# Reviewing a nanobody against an archaeal DNA helicase

An asparagine in a surface loop marks this site: in the starting model, a run of glycines in the nanobody's CDR3 hydrogen bonds to it through the backbone. The target is a DNA helicase, or possibly one domain of it, from a Candidatus Woesearchaeota archaeon. All structures and binding effects here come from computation, not measurement.

Target sequence: MIKIKTNQRIFITGKTQSGKTNFAKYLIRQLKNYIIYDIKREYSSFGIVVHTKKEFLISLKRGYSQIVIQPNDLSKENFNEICQIIFQKLTNIMLIVDEVHKFCTKSSIPYYLNAIVTVGASLGIGFMGISQRCANVHNDILASSEYIISFYQFLDNDINKLKEFLGTEAEKLKDIEYYYFLMFSIFDKKIKFYKPIKKI

Starting nanobody: QVQLQESGGGLVQPGGSLRLSCAASGSISSADALGWYRQAPGKQREQVATISSSGDTAYADSVKGRFTISRDNAKNTVYLQMNSLKPEDTAVYYCNAVYVGGGILQSHSWGQGTQVTVSS

A model of the two together, with the target as the first chain:
């Protein structure tokens, strides 16, 4: 089974309801310290729920290290301010961003998100990006990832993007069953299809 | 804890270049990241460039393509090469070293700052 460490980079993609959220939860349960940017409010049971930058800072001061941010302010500017706090103040913690394509484009990325995904590993800051539209995600997120995981895909643009990282096996993603996935791991340099995880 | 000292600031015309240096009192190879920040009058301090211990870099959009961060571990020095300078680059520039340990909070060391002024 896949085991992750807090300082790693992980990208999870796939069509809605294909299994990506269930798999993300499976991975997050392995971590001691994490911050989930949870705009769809799917992770409330994973930690203390906060809604503002001020509440987030208070939770850190009180010693919480499993924090679920369900922001009232959905702007890219607010997201970048949260990333700033993480990048400039924290270590030994993973940032998990649901719907990461809402905060970047293929060619544009907030400074502190980019800093986390490129420099953050040396600061002990991990990253997990989750998106149903990987074609709209900034290349640095995918290029920095030690694990790239895709569930079912049917849009050509998303499959073509994934071919850059998963090779021609990505073309088979339109033919797999839900909860099956294709994974690249930098650690063994393998690109393989996997059966659904048994628990979660 | 290293002591950091910036140098190389000054007055330059738009379009010009400057190279900032930051000398450390100890080994910079022990820092987990090194960076340059700047602060213009009346504005918050902003990070403009970061380089990790593995050599990965990140740049603010406003300086990407114009500024280059580098490090020389043998000389215990970090550099910021600033090309195509604009009046908007006028600020005090600070060198920074970041250290991480077993907890969830970083440790930081800061330099004193060096003034860069871009004016015709």
């Amino acid at each position: 089974m896949i085991k992750i460490k807090t300082n790693q980079r992980i990208f999870i993609t796939g069509k809605t309801q294909s299994g990506k959220t269930n798999f993300a939860k499976y991975l997050i349960r392995q971590l001691k310290n994490y911050i989930i940017y949870d705009i769809k409010r799917e992770y409330s049971s994973f930690g203390i729920v906060v809604h503002t930058k001020k509440e987030f800072l208070i939770s850190l001061k009180r010693g919480y290290s499993q924090i679920v941010i369900q922001p009232n302010d959905l702007s890219k500017e607010n997201f970048n301010e949260i990333c700033q706090i993480i990048f400039q103040k924290l270590t030994n913690i993973m940032l998990i961003v649901d719907e990461v394509h809402k905060f970047c484009t293929k060619s544009s990325i907030p400074y502190y998100l980019n800093a986390i995904v490129t420099v953050g590993a040396s600061l002990g800051i991990g990253f997990m990006g989750i998106s149903q539209r990987c074609a709209n995600v900034h290349n640095d997120i995918l290029a920095s990832s030690e694990y790239i995981i895709s569930f079912y895909q049917f849009l050509d643009n998303d499959i073509n993007k994934l071919k850059e990282f998963l090779g021609t096996e990505a073309e088979k993603l339109k033919d797999i069953e839900y909860y099956y996935f294709l994974m690249f791991s930098i650690f063994d340099k393998k690109i393989k299809f996997y059966k659904p995880i048994k628990k979660i | 804890q290293v002591q950091l000292q910036e140098s190389g600031g000054g007055l330059v015309q738009p379009g010009g270049s400057l190279r900032l240096s930051c000398a450390a009192s100890g080994s910079i190879s022990s820092a987990d990241a090194l960076g340059w920040y700047r602060q213009a009058p009346g504005k918050q301090r902003e990070q403009v460039a970061t380089i990790s211990s593995s050599g990965d870099t990140a740049y603010a959009d406003s300086v990407k393509g114009r500024f280059t961060i580098s490090r020389d571990n043998a000389k215990n020095t970090v550099y910021l090469q600033m090309n195509s300078l604009k009046p908007e680059d006028t600020a005090v520039y600070y060198c920074n070293a970041v250290y991480v340990g077993g907890g969830i909070l970083q440790s930081h060391s800061w330099g004193q700052g060096t003034q860069v002024t871009v004016s015709s």

Numbering is sequential along each chain, with no antibody scheme. The nanobody's CDR3 follows the target's F87 to N92, where a helix ends in a loop. Its CDR1, CDR2 and framework face the target's Y111 to L123, a largely helical stretch. Each design edits the parent, meaning the best nanobody so far, and is compared with it.

## Design 1: position 33

Engineered into the parent, the A to S edit at position 33 is predicted to loosen binding greatly. This CDR1 alanine rests against the target's L123, while the serine version cannot be placed reliably on the target. Serine adds only a hydroxyl, so a plausible cause is a polar group that finds no partner beside the leucine.

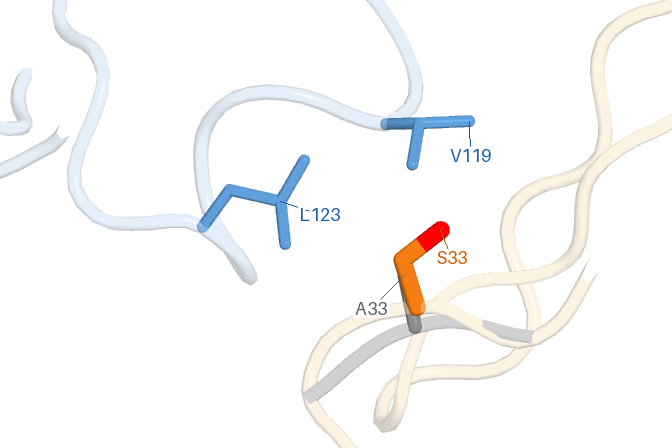
A to S at position 33, overlaid on the parent's pose near target V119 and L123, with the old side chain gray, the new one orange and target residues blue. The close-ups each come from a single predicted structure, whose polar contacts are dashed; the discussion ignores those that don't recur across predictions.

## Design 2: positions 103 and 108

As a result of G to Q at position 103 and H to Y at position 108, predicted affinity decreases sharply. In the parent's CDR3, the G103 backbone hydrogen bonds to target N92, and H108 to the backbone of target Q88. No dependable complex emerges after the edits. Glutamine may restrict the loop, or tyrosine may overreach the histidine's partner; the pair cannot separate these explanations.

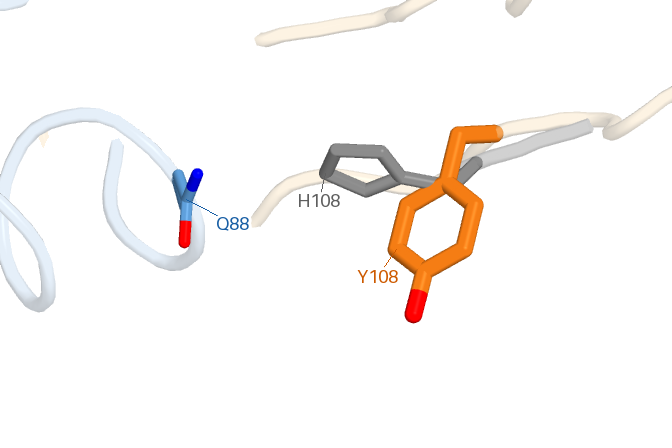
H to Y at position 108, overlaid on the parent's pose beside target Q88.

## Design 3: positions 57 and 106

As a result of T to E at position 57 and Q to Y at position 106, much of the predicted affinity is lost. T57 in CDR2 only grazes target T118 and V119. Q106 in CDR3 is deeply engaged: it lies along target Q88, K89 and L90, hydrogen bonds to the backbone of F87 and L90, and pairs its own backbone with that of K89. The new design has no trustworthy placement. Losing the glutamine amide is the likelier cause, though the added charge may contribute.

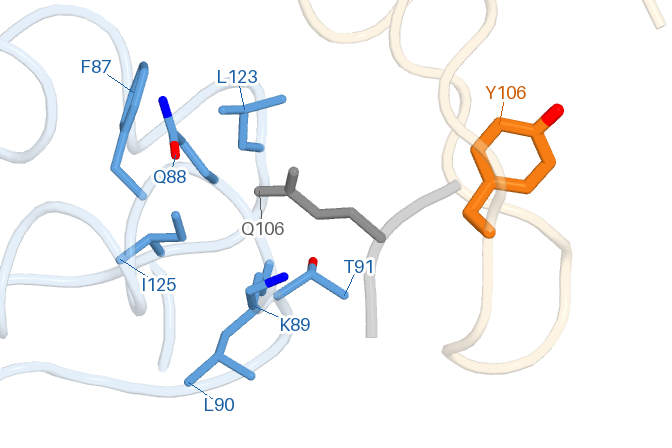
Q to Y at position 106, overlaid on the parent's pose among target F87 to T91, L123 and I125.

## Design 4: position 104

Flag on I to E at position 104: a large predicted loss of affinity. This CDR3 isoleucine makes a backbone-to-backbone hydrogen bond with target T91. Glutamate could in principle keep that bond, yet the model finds no convincing binding mode. The side chain therefore seems to matter too, perhaps because a carboxylate is costly to shield from water here.

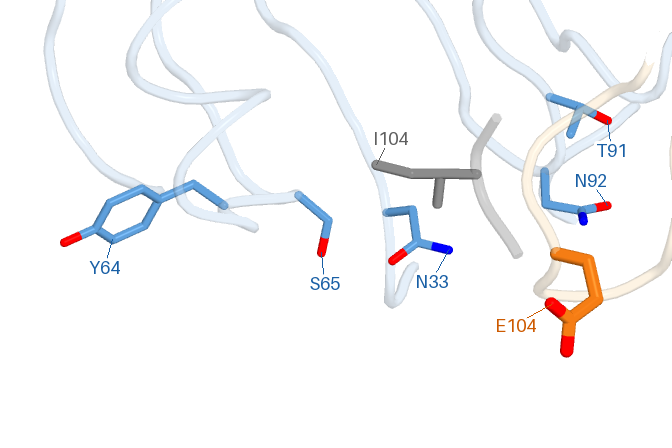
I to E at position 104, overlaid on the parent's pose near target N33, Y64, S65, T91 and N92.

## Design 5: positions 100 and 102

Following V to S at position 100 and G to K at position 102, the nanobody is predicted to bind about as strongly as before. In CDR3, V100 leans on target T91 and L123; serine stays against T91 and hydrogen bonds to it and to the L123 backbone. Meanwhile, K102 gives up the glycine's backbone bond to target N92, and binder A60 loses contact with target Y111. Gains and losses may cancel. The parent stays.

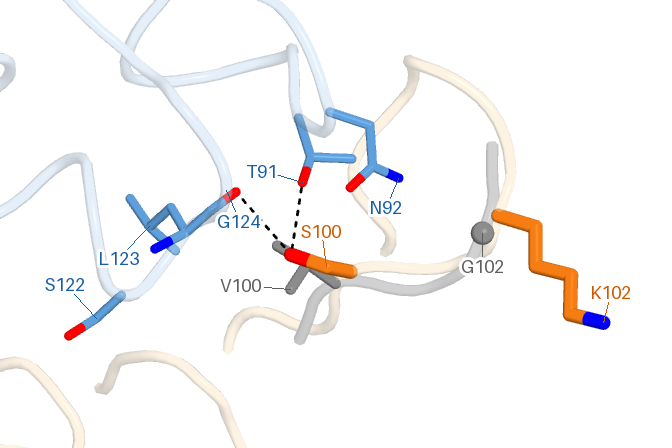
V to S at position 100 and G to K at position 102, with target T91, N92, S122, L123 and G124.

## Design 6: positions 54 and 108

Engineered into the parent, S to Y at position 54 and H to F at position 108 greatly loosen predicted binding. S54 in CDR2 just brushes target S122, whereas H108 bonds to the target's Q88 backbone. The resulting complex is too uncertain to inspect. Phenylalanine has no side-chain donor to make that bond, and design 2 also removes this histidine, so suspicion falls there, although neither design isolates it.

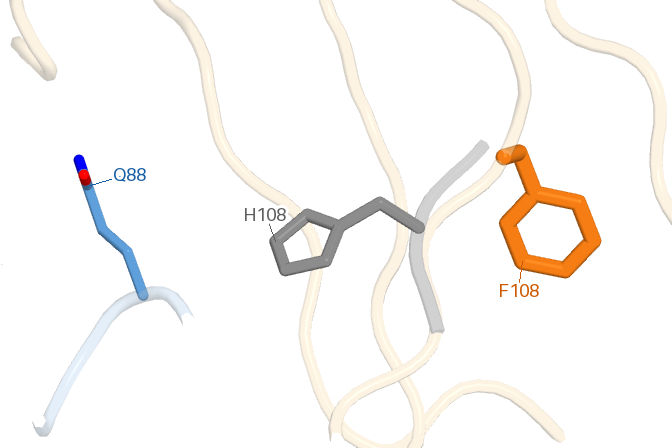
H to F at position 108, overlaid on the parent's pose beside target Q88.

## Design 7: position 57

As a result of T to V at position 57, predicted affinity holds roughly steady. Valine keeps threonine's branched shape and swaps its hydroxyl for a methyl. Both only skim target T118 and V119, which suggests that the hydroxyl does little for the interface. The edit is not carried forward.

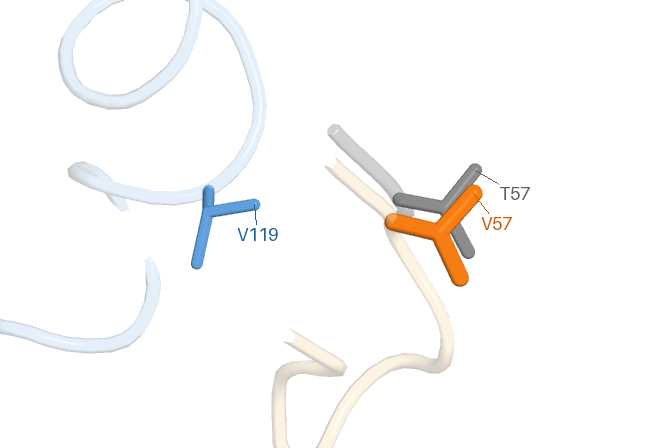
T to V at position 57, with target V119.

## Design 8: positions 33 and 103

As a result of A to F at position 33 and G to H at position 103, predicted affinity toward the target is largely lost. Rings replace both the methyl against target L123 and the glycine bonded to target N92, and the nanobody has no credible docked position. Either ring could crowd a close approach.

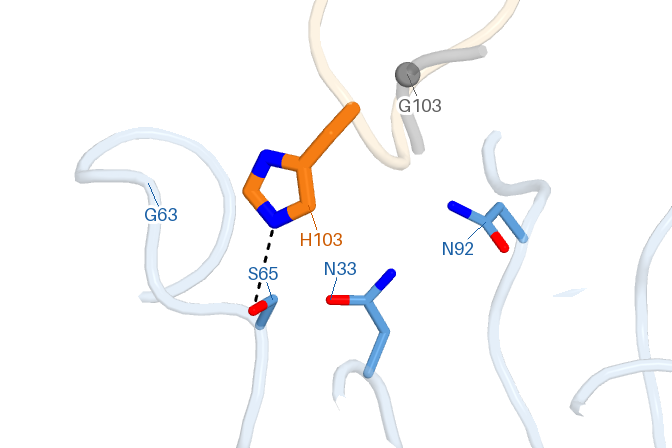
G to H at position 103, with target N33, G63, S65 and N92.

## Design 9: position 103

Flag on G to A at position 103: a steep predicted drop in affinity. The glycine's backbone bond to target N92 is part of a well-defined complex, but one added methyl leaves the placement unresolved. The loop probably needs glycine's backbone freedom or its lack of bulk. Either requirement also fits the glutamine and histidine designs.

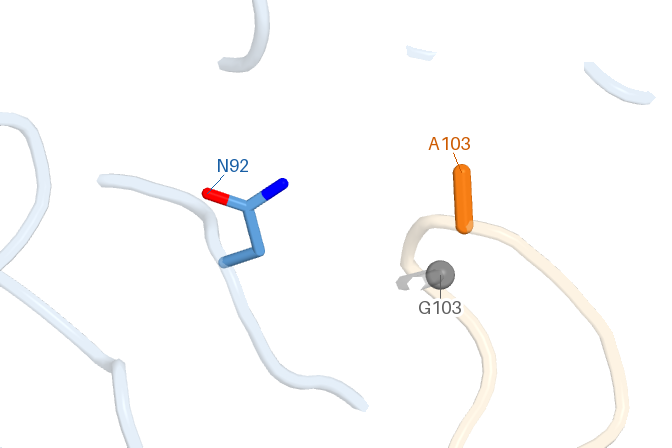
G to A at position 103, with target N92.

## Design 10: positions 56 and 59

Following D to N at position 56 and Y to P at position 59, the nanobody is expected to bind far more weakly. These CDR2 residues are marginal contacts, D56 with target T118 and V119, and Y59 with target Y111. Such light contacts do not explain why no reliable complex forms. Proline might distort the nanobody's own strand, but that is conjecture.

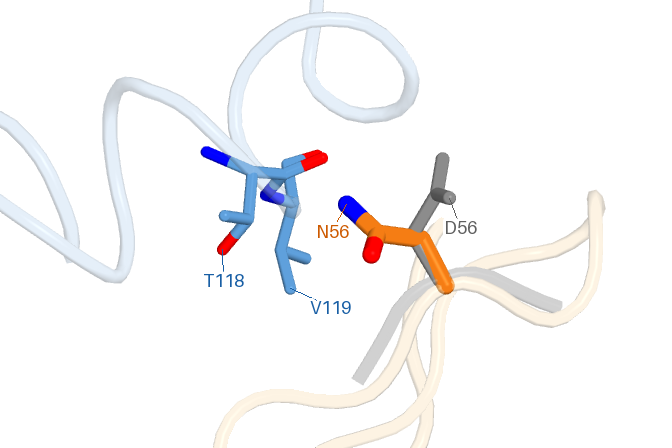
D to N at position 56, overlaid on the parent's pose near target T118 and V119.

## Design 11: position 106

Engineered into the parent, the Q to R edit at position 106 loosens predicted binding severely. Glutamine hydrogen bonds to the target backbone at F87 and L90, where the helix ends. Arginine also offers donors, but it is longer and charged, and it yields no settled binding mode. Together with the tyrosine design, this suggests that the spot needs the size and geometry of a neutral amide.

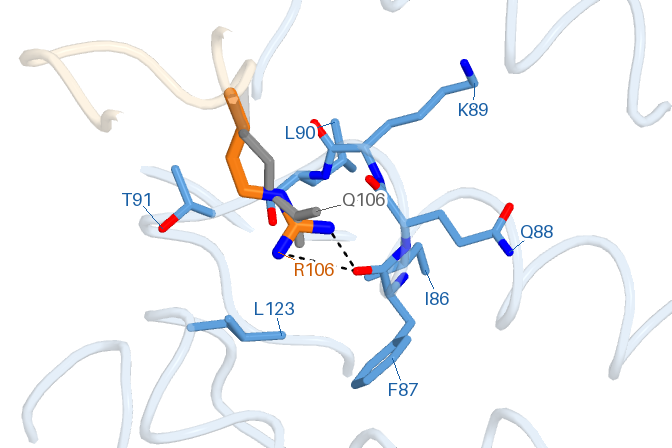
Q to R at position 106, with target I86 to T91 and L123.

## Design 12: position 33

As a result of A to W at position 33, modelled affinity decreases steeply. The largest side chain replaces the methyl against target L123, and the model cannot position the nanobody with any assurance. With serine and tryptophan each unfavorable alone, the space appears to suit something both small and nonpolar.

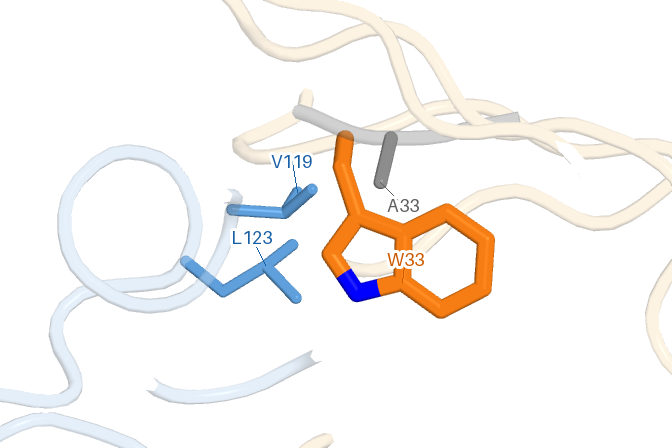
A to W at position 33, with target V119 and L123.

## Design 13: position 32

As a result of D to N at position 32, predicted affinity toward the target is gained. The CDR1 aspartate makes only glancing contact with target S122 and L123, while asparagine hydrogen bonds to the S122 backbone. An amide can donate to a backbone carbonyl, which a charged carboxylate cannot, and this probably accounts for the gain. This design becomes the parent.

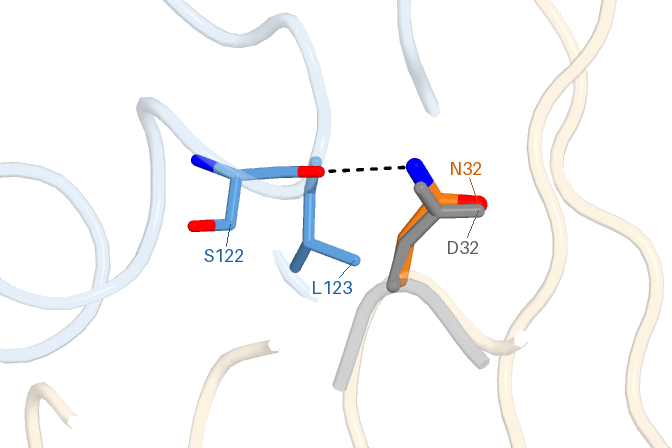
D to N at position 32, with target S122 and L123.

## Design 14: positions 53 and 54

Flag on S to N at position 53 and S to R at position 54: a predicted affinity gain. Both CDR2 serines sit at the fringe of target S122. The longer N53 reaches it with a hydrogen bond, while R54 only brushes target A121 and S122. Binder D56 also settles against target V119. The new bond is the most visible explanation, but neither edit is tested alone. Both pass into the parent.

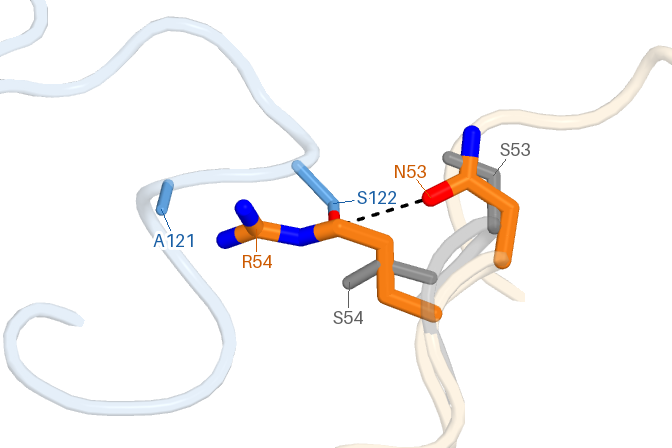
S to N at position 53 and S to R at position 54, with target A121 and S122.

## Design 15: positions 50 and 98

Following T to H at position 50 and V to L at position 98, the nanobody is predicted to bind much more weakly. T50 in CDR2 contacts target F87; histidine keeps that contact, reaches target Y111 and V119, and hydrogen bonds to Y111. In CDR3, L98 meets target L123 as valine does. Binder Q47 loses a hydrogen bond to target Q88, but the contacts hardly explain so large a decline. The bigger side chains may strain the fit. The parent stays.

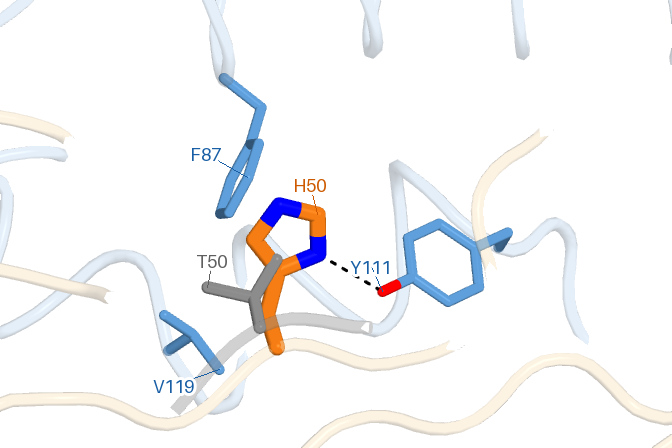
T to H at position 50, with target F87, Y111 and V119.

## Design 16: positions 33 and 104

Engineered into the parent, A to M at position 33 and I to L at position 104 loosen predicted binding. Methionine extends beyond target L123 to F87 and V119. Leucine keeps isoleucine's contacts with target N33 and S65 and its backbone bond to T91. Elsewhere, binder Q47 switches its hydrogen bond from target Q88 to Y111, binder T50 leaves target F87, and binder A58 leaves target Y111. Flexible methionine may fit only by displacing its neighbors, consistent with a preference for alanine. Neither edit is kept.

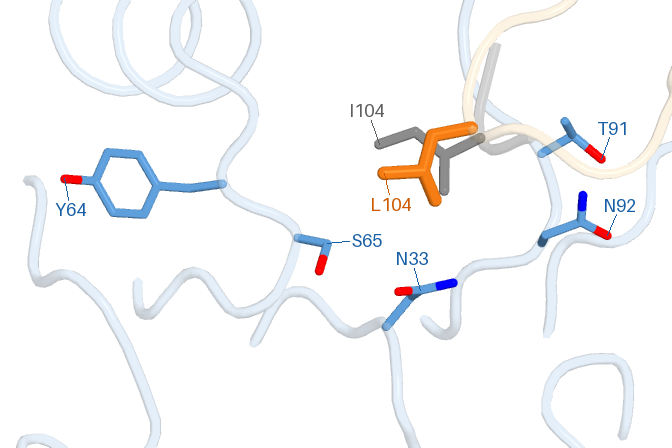
I to L at position 104, with target N33, Y64, S65, T91 and N92.

## Design 17: positions 58 and 104

As a result of A to I at position 58 and I to L at position 104, predicted affinity increases. A58 in CDR2 contacts target Y111 and A115, and isoleucine spreads further along the helix to N114 and V119. L104 retains the earlier contacts and adds target N92. Binder Q47 now rests against target Y111. The Q47 bond to Q88 and the T50 contact with F87 disappear here too, so those losses alone are unlikely to explain the earlier declines.

Design 16 shares the leucine, which points to position 58 as the likelier source of the gain, without isolating it. Both edits are kept.

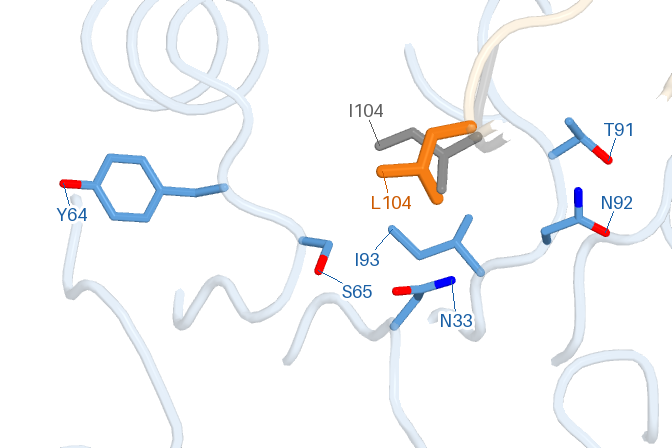
I to L at position 104, with target N33, Y64, S65, T91, N92 and I93.

## The resulting nanobody

Design 17 is the best overall, with a confidently modelled interface and far stronger predicted binding than the start. It carries N32, N53, R54, I58 and L104.

Final sequence: QVQLQESGGGLVQPGGSLRLSCAASGSISSANALGWYRQAPGKQREQVATISNRGDTIYADSVKGRFTISRDNAKNTVYLQMNSLKPEDTAVYYCNAVYVGGGLLQSHSWGQGTQVTVSS

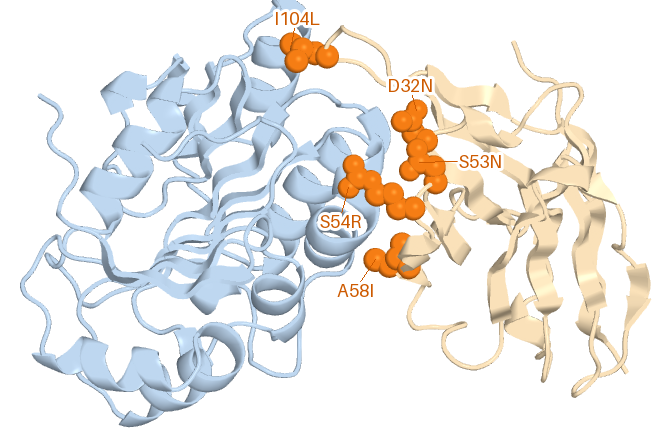
The whole final complex, with the target pale blue, the nanobody pale orange and the side chains that differ from the start as orange spheres.

## What this target wants

Along the target's F87 to N92, the predictions favor a CDR3 that hydrogen bonds extensively through and to backbone. Binder G103 and Q106 have the clearest support, since each is costly to replace even alone. Position 104 suits isoleucine or leucine, and H108 is worth keeping for its bond to the target's Q88 backbone. Positions 100 and 102 tolerate at least one paired change.

Around target S122, the predictions favor neutral hydrogen-bonding side chains: binder N32, S52 and N53, the last tested only with R54. Target L123 suits a small nonpolar residue at binder position 33, alongside binder V98 and V100. The helix face from target Y111 to V119 appears to have room for a branched hydrophobic residue at binder position 58.

The predictions argue against any side chain at binder position 103, arginine at 106, glutamate at 104, and polarity or bulk at 33. On weaker evidence from paired edits, they also disfavor tyrosine at 106, tyrosine or phenylalanine at 108, proline at 59, and enlarging positions 50 and 98 together, even when doing so adds contacts.